The target is the putative plasmid stabilization protein ParE from Gammaproteobacteria.

Target sequence: MAAAKAKFTLSARADLAEIKCYSLEQWGPLQAKSYLHTIKQATELLAEQPRLGKARPDIKINAYSFPVKSHVIYYLAYPEYITVFAVLGESMLPKPHLETRLTN

Starting minibinder sequence: MKILSEKELRELLKKAEKAMLEPDPEGFDLFRELAKYLSKNWSNFDPETMETIDKMLKEAKKGSERTRRKIIFIFRNSVESFLEERRRKQ

A model of the two together, with the target as the first chain:
């Protein structure tokens, strides 16, 4: 069986870089590495089991969300891969941050 | 199912994890109970999530060590996220 893949948009990569910088400042390198590893583990799991996340038809028909620690992973599910398009703090409102990422 | 305290949820999670790693049949039942609790009390555990979890539990019961570790990851993450959300709303 072919391995499923998680792809990341440029916006999602920027989100991860921002999380890394914040985590380094708040908790130091060991905790920041562990936090990003947990997010990576989650994206790999979601690529294998896209229906684990909550369906988000309010965003887009094939969009899903999955909370990890203090953040929420937003992704599009396709037959053989997922595309992560945002990783946002759990208190952030999703619509203002997501609409421009998906309309273009 | 009654509202569980943070201590009660963390203790249930620990018990389920230990039973799952030592292929104890009780571990699958404990995780199923935890999933039922989350599905009733947390909107991020919708019916499709529950269906996927049920499939994974069946695979883990057949001996898939990789799937057992994934289940542990899912529930550690889910309990932590649920508790953080509940704290913010209180």
């Amino acid at each position: 069986m072919a391995a499923a893949k998680a792809k990341f948009t440029l916006s999602a990569r920027a989100d991860l870089a921002e999380i890394k910088c914040y985590s380094l400042e708040q908790w130091g390198p060991l905790q920041a590495k562990s936090y990003l590893h947990t997010i990576k583990q989650a994206t790999e799991l979601l690529a294998e089991q896209p229906r684990l996340g909550k369906a988000r038809p309010d965003i887009k028909i094939n969009a899903y969300s999955f909370p990890v620690k203090s953040h929420v992973i937003y992704y599009l599910a396709y037959p053989e891969y997922i595309t992560v398009f945002a990783v946002l703090g759990e208190s952030m409102l999703p619509k203002p941050h997501l609409e421009t990422r998906l309309t273009n | 199912m009654k509202i569980l305290s943070e201590k009660e949820l963390r203790e249930l999670l620990k018990k389920a994890e230990k039973a799952m790693l030592e292929p104890d049949p009780e571990g699958f039942d404990l995780f199923r109970e935890l999933a039922k609790y989350l599905s009733k009390n947390w909107s991020n555990f919708d019916p499709e999530t529950m269906e996927t979890i049920d499939k994974m539990l069946k695979e883990a019961k057949k001996g898939s060590e990789r799937t057992r570790r994934k289940i542990i990851f899912i529930f550690r993450n889910s309990v932590e996220s649920f508790l953080e959300e509940r704290r913010r709303k209180q």

All structures and outcomes here come from computation, and none was measured.

## Design 1: R66Y/F73Y

Against the starting design, the first baseline, R66Y/F73Y was predicted to leave a far poorer binder. In the binder's fourth helix, R66 had formed a salt bridge with target E48, and F73 had packed against the target's helical residues T38, Q41, A42 and L45. The variant could not be placed reliably on the target. Either the missing charge or a hydroxyl forced into a snug site might have been responsible.

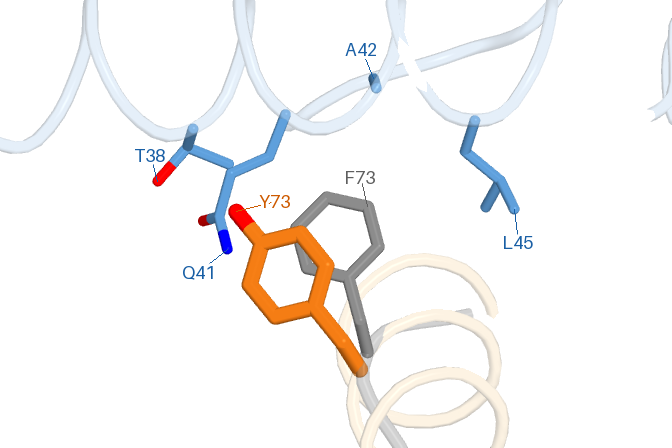
F73Y, overlaid on the earlier pose beside T38, Q41, A42 and L45, with the old side chain gray, the new one orange and target residues blue. The close-ups each come from a single predicted structure, whose polar contacts are dashed; the discussion ignores those that don't recur across predictions.

## Design 2: F73L

Swapped into the baseline, F73L severely impaired predicted binding. No dependable pose emerged, and this time only one residue had changed. Leucine is hydrophobic too, so the patch from target T38 to L45 probably needed the size and flat face of the phenyl ring.

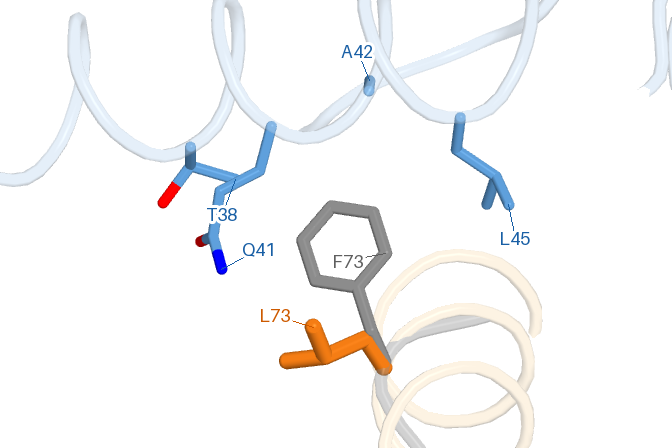
F73L, overlaid on the earlier pose beside target T38, Q41, A42 and L45.

## Design 3: M56A/K70T

Variant M56A/K70T was predicted to be strongly affinity-lowering. Binder M56, in helix 3, had rested on target L52, while K70, in helix 4, had laid its chain against target L45 and paired its charge with target E48. The variant's pose was uncertain. Both replacements were probably too short to reach these partners, though their effects could not be separated.

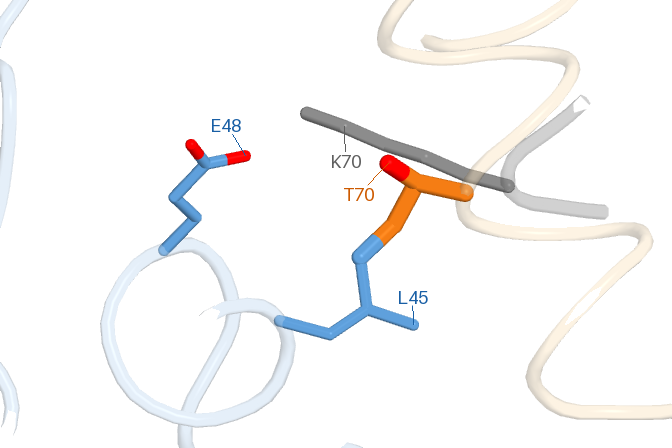
K70T with target L45 and E48.

## Design 4: I74L/F82Y

Per the model, binding after I74L/F82Y moved upward. In helix 4, I74 had contacted target L45 and L52; leucine kept both and also reached F66 on a target strand, although binder I53 drew back from L52. Neither residue at binder position 82 touched the target consistently. A better hydrophobic fit at 74 was the likelier explanation, but it was not tested alone. Both mutations entered the baseline.

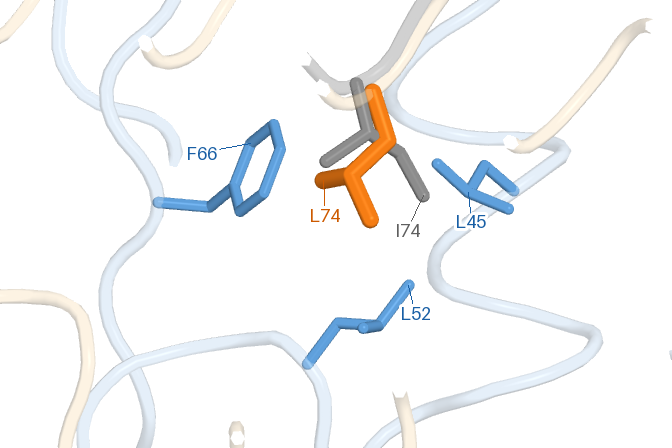
I74L with target L45, L52 and F66.

## Design 5: M56L/S81K

M56L/S81K gave a much worse binder in the prediction. M56 had covered target Q49 and L52, whereas leucine reached only Q49. In helix 4, K81 kept serine's contact with target P67 and added a hydrogen bond to the target's K69 backbone and a salt bridge to its E90. However, binder T49 lost its hydrogen bond to the target's L52 backbone, S43 its bond to target K54, and R88 its packing on E90. The new polar contacts apparently could not offset these losses.

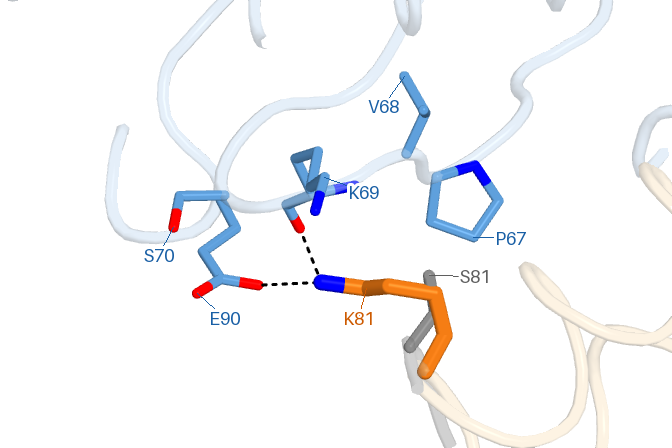
S81K with target P67, K69, S70 and E90.

## Design 6: T52I/R88I

Against the baseline, T52I/R88I was predicted to leave a poorer binder. At binder position 52, in helix 3, isoleucine added target R51 to threonine's partners, Q49 and L52. Near the end of helix 4, I88 only grazed target E90, where arginine had packed and formed a salt bridge. Binder T49 also lost its hydrogen bond, and M56 left target Q49. The missing charge pair or crowding by I52 could explain the decline.

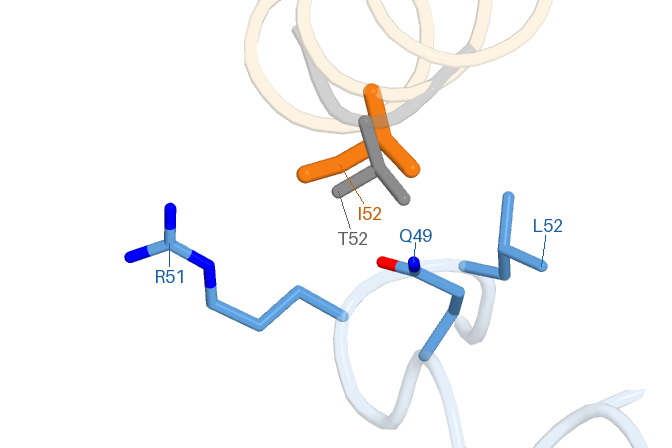
T52I with target Q49, R51 and L52.

## Design 7: W42V

Introduced into the baseline, W42V sharply impaired modelled binding. The tryptophan, in a binder loop, had lain against target P67, and valine made no lasting contact. The S43 bond to target K54 and the R88 packing on target E90 also disappeared. Aromatic rings stack well on proline, and valine was probably too small to hold this loop in place.

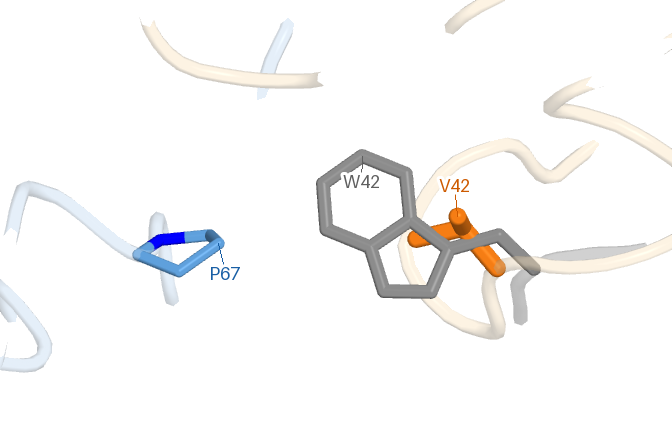
W42V with target P67.

## Design 8: N77F

Variant N77F came out of the prediction as strongly affinity-lowering. N77, in helix 4, had hydrogen-bonded to the backbone of target P67, and without it no reliable pose was found. Phenylalanine cannot make that bond and was probably too bulky as well.

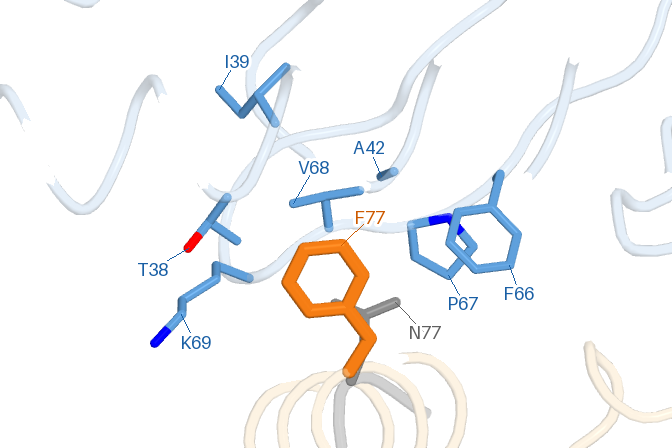
N77F with target T38, A42, F66, P67 and K69.

## Design 9: R66K

Per the model, binding after R66K moved neither up nor down appreciably. Lysine did not sustain arginine's salt bridge to target E48. That bridge therefore seemed dispensable, perhaps because binder K70 also paired with E48. The baseline kept arginine.

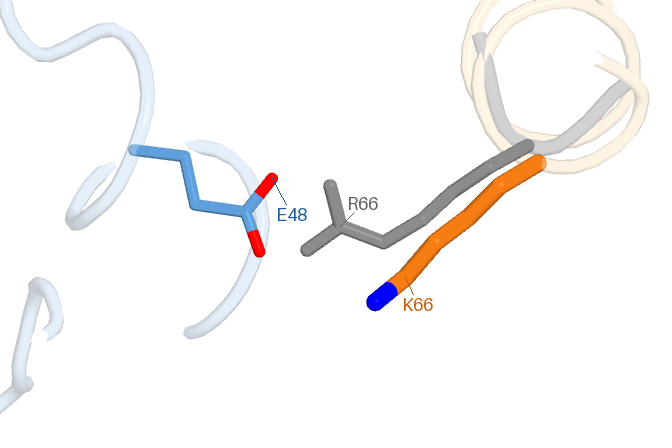
R66K with target E48.

## Design 10: N77E

N77E yielded a far worse predicted binder. Glutamate touched target T38 and formed a salt bridge with target K69, but gave up the bond to the P67 backbone. Binder S43 and M56 also lost hold of target K54 and Q49, respectively. Like phenylalanine, charged glutamate cannot donate a hydrogen bond, which suggested that this site needed asparagine's compact amide.

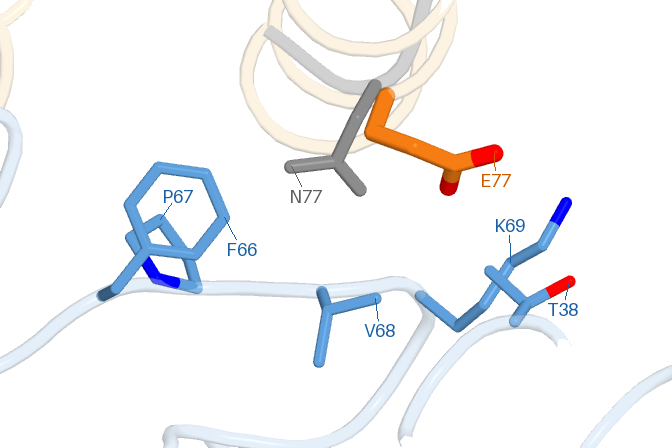
N77E with target T38, P67 and K69.

## Design 11: E51R/I53M

Against the baseline, E51R/I53M was predicted to leave an essentially unchanged binder. In helix 3, E51 had only brushed target R51, and arginine made no steady contact. M53 packed on target L52, which isoleucine had scarcely reached. Meanwhile, binder S43, R66 and K70 lost their contacts with target K54, E48 and L45, respectively. Gains and losses may have cancelled, and neither mutation was kept.

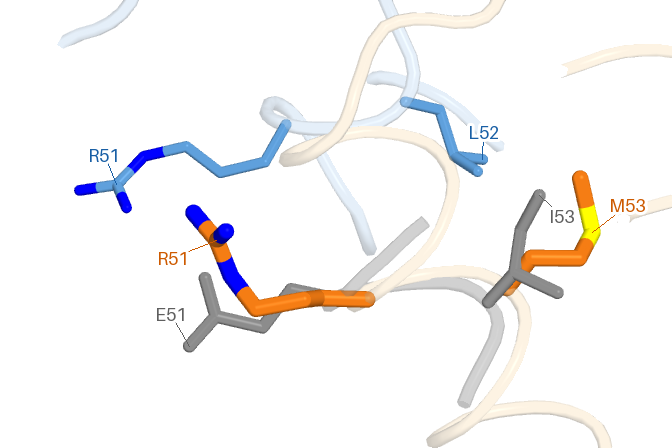
I53M and E51R with target R51 and L52.

## Design 12: M56F/F73Y

Placed in the baseline, M56F/F73Y greatly impaired predicted binding. No trustworthy pose replaced the one in which M56 covered target Q49 and L52 and F73 covered the patch from T38 to L45. A rigid ring may have fitted poorly in place of flexible methionine. F73Y was again suspect, but again had company.

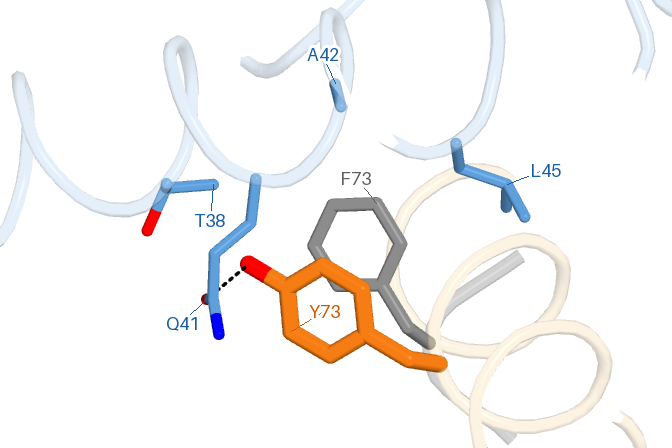
F73Y with target T38, Q41, A42 and L45.

## Design 13: E84I

Variant E84I was predicted to be affinity-enhancing. E84, in helix 4, had sat close to the like-charged target E90. Isoleucine instead packed on target K69, and binder S81 gained a hydrogen bond to that residue's backbone. Relief of repulsion and the new packing probably both helped, although binder E85 now lay near E90. E84I joined the baseline.

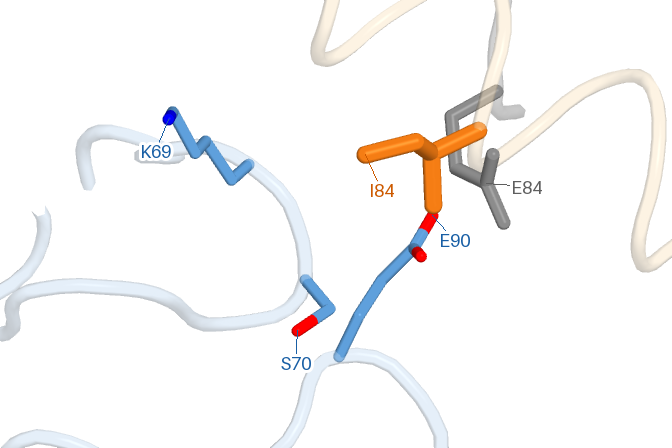
E84I with target K69, S70 and E90.

## Design 14: T52V/D54E

Per the model, binding after T52V/D54E stayed about level. Binder V52 kept target Q49 and L52 and added R51, while position 54, also in helix 3, stayed clear of the target. Binder D46 lost a hydrogen bond to the target's A55 backbone. The threonine hydroxyl thus seemed unnecessary, but the extra packing brought no evident gain, and the baseline stood.

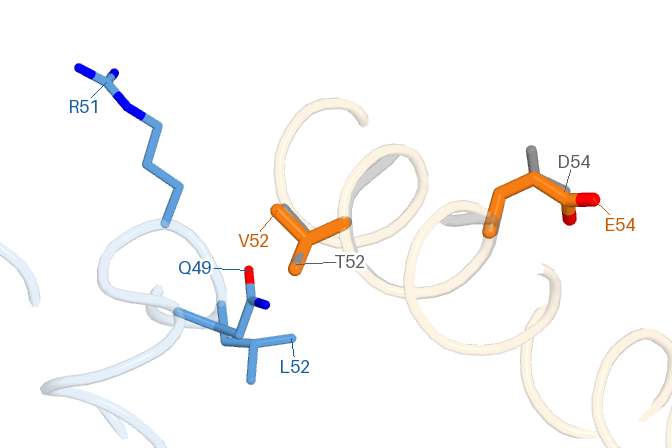
T52V and D54E with target Q49, R51 and L52.

## Design 15: D46T/E85R

D46T/E85R produced a better binder in the model. In the binder loop, T46 packed on target K54, replacing aspartate's bond to the A55 backbone, and S43 lost its bond to K54. In helix 4, R85 removed a like charge near target E90, packed against that residue and hydrogen-bonded to the backbone of target K69 and H71. Binder N77 also gained a bond to the K69 backbone, and L74 settled against target L52. The charge reversal plausibly helped, though it was not isolated. Both mutations were carried forward.

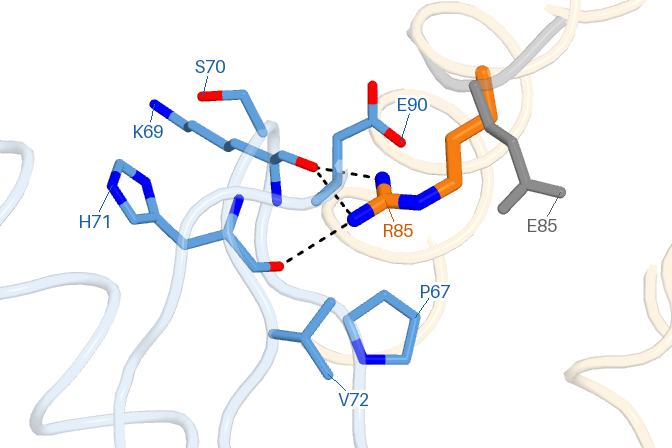
E85R with target K69, H71 and E90.

## Design 16: N44D

Against the baseline, N44D was predicted to leave binding much as it was. Aspartate at this binder loop position touched target P67 just as asparagine had, suggesting that the contact did not depend on the amide. The mutation was not adopted.

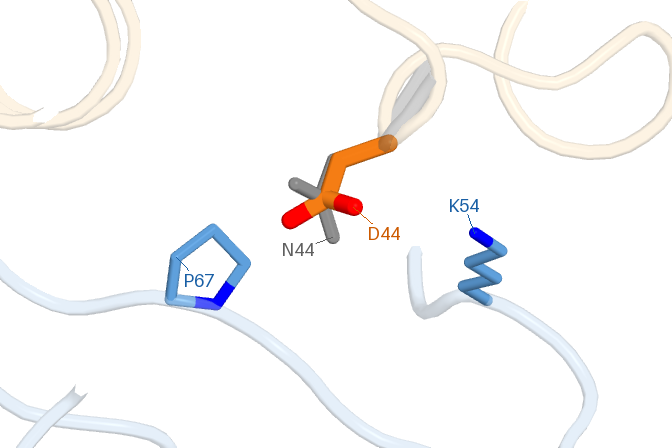
N44D with target K54 and P67.

## Design 17: N44P/R85A

Swapped into the baseline, N44P/R85A did not appreciably alter predicted binding. Proline preserved the contact with target P67. Alanine lost arginine's backbone bonds and hardly reached target E90, while binder N77 lost its K69 bond and S81 its P67 contact. The contacts did not explain this tolerance. Unless P44 compensated, removing glutamate from position 85 may have mattered more than adding arginine. The baseline was retained.

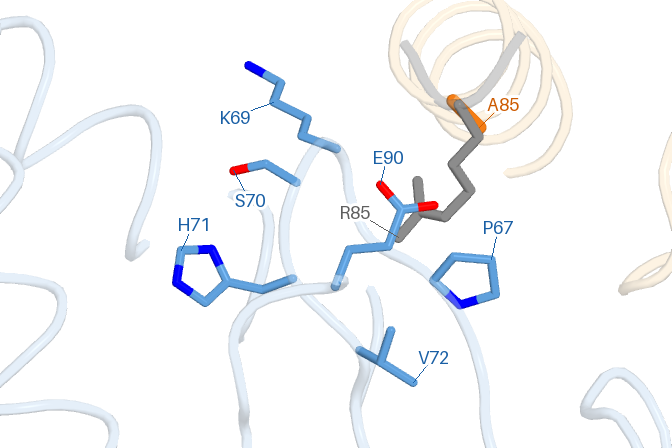
R85A with target K69, H71 and E90.

## Design 18: I53V/E80G

Variant I53V/E80G was predicted to be roughly affinity-preserving. Binder V53, like isoleucine, only skimmed target L52. In helix 4, glycine gave up E80's packing on target K69, and N77 lost its bond to the K69 backbone. These contacts appeared secondary, and neither mutation was kept.

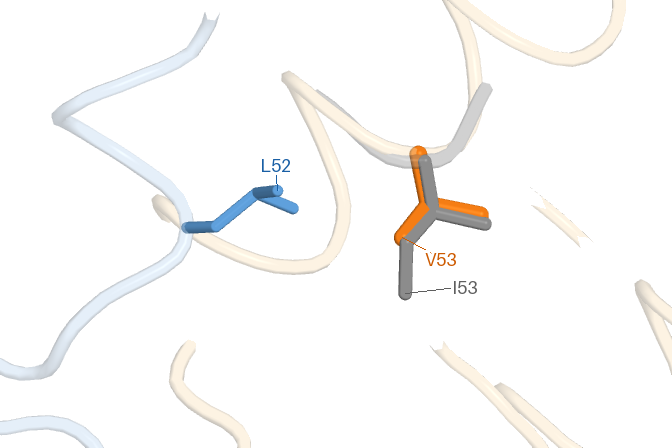
I53V with target L52.

## The final design

The best overall was design 15, which carried D46T/I74L/F82Y/E84I/E85R. It had a confidently modelled interface and was predicted to bind far better than the start.

Final sequence: MKILSEKELRELLKKAEKAMLEPDPEGFDLFRELAKYLSKNWSNFTPETMETIDKMLKEAKKGSERTRRKIIFLFRNSVESYLIRRRRKQ

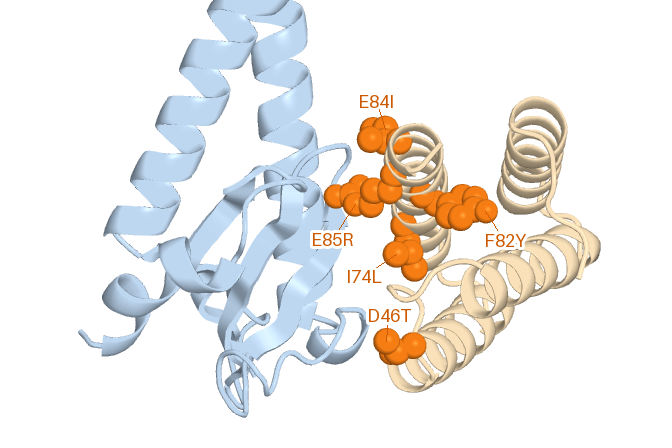
The final complex, with the target pale blue, the binder pale orange and side chains that differ from the start as orange spheres.

## What the target wants

The predictions favored keeping three binder residues that each proved sensitive when changed alone: phenylalanine at 73 on target T38, Q41, A42 and L45, asparagine at 77 bonding to the target's P67 backbone, and tryptophan at 42 against P67. Smaller aliphatic residues at 42 or 73, and a ring or acid at 77, were strongly disfavored.

On evidence from paired mutations, they also favored leucine at binder position 74 against target L45, L52 and F66, methionine at 56 over target Q49 and L52, and lysine at 70 spanning target L45 and E48. Every design that replaced M56 or F73 fared much worse.

Near target K69 and E90, the predictions favored isoleucine at binder position 84 and probably no acid at 85, with S81 and R88 safest left alone. Binder positions 44, 51, 53, 54 and 80 tolerated the changes tried, as did 52 with valine and 66 with lysine. New salt bridges did not rescue designs that lost packing or backbone hydrogen bonds at the center of the interface.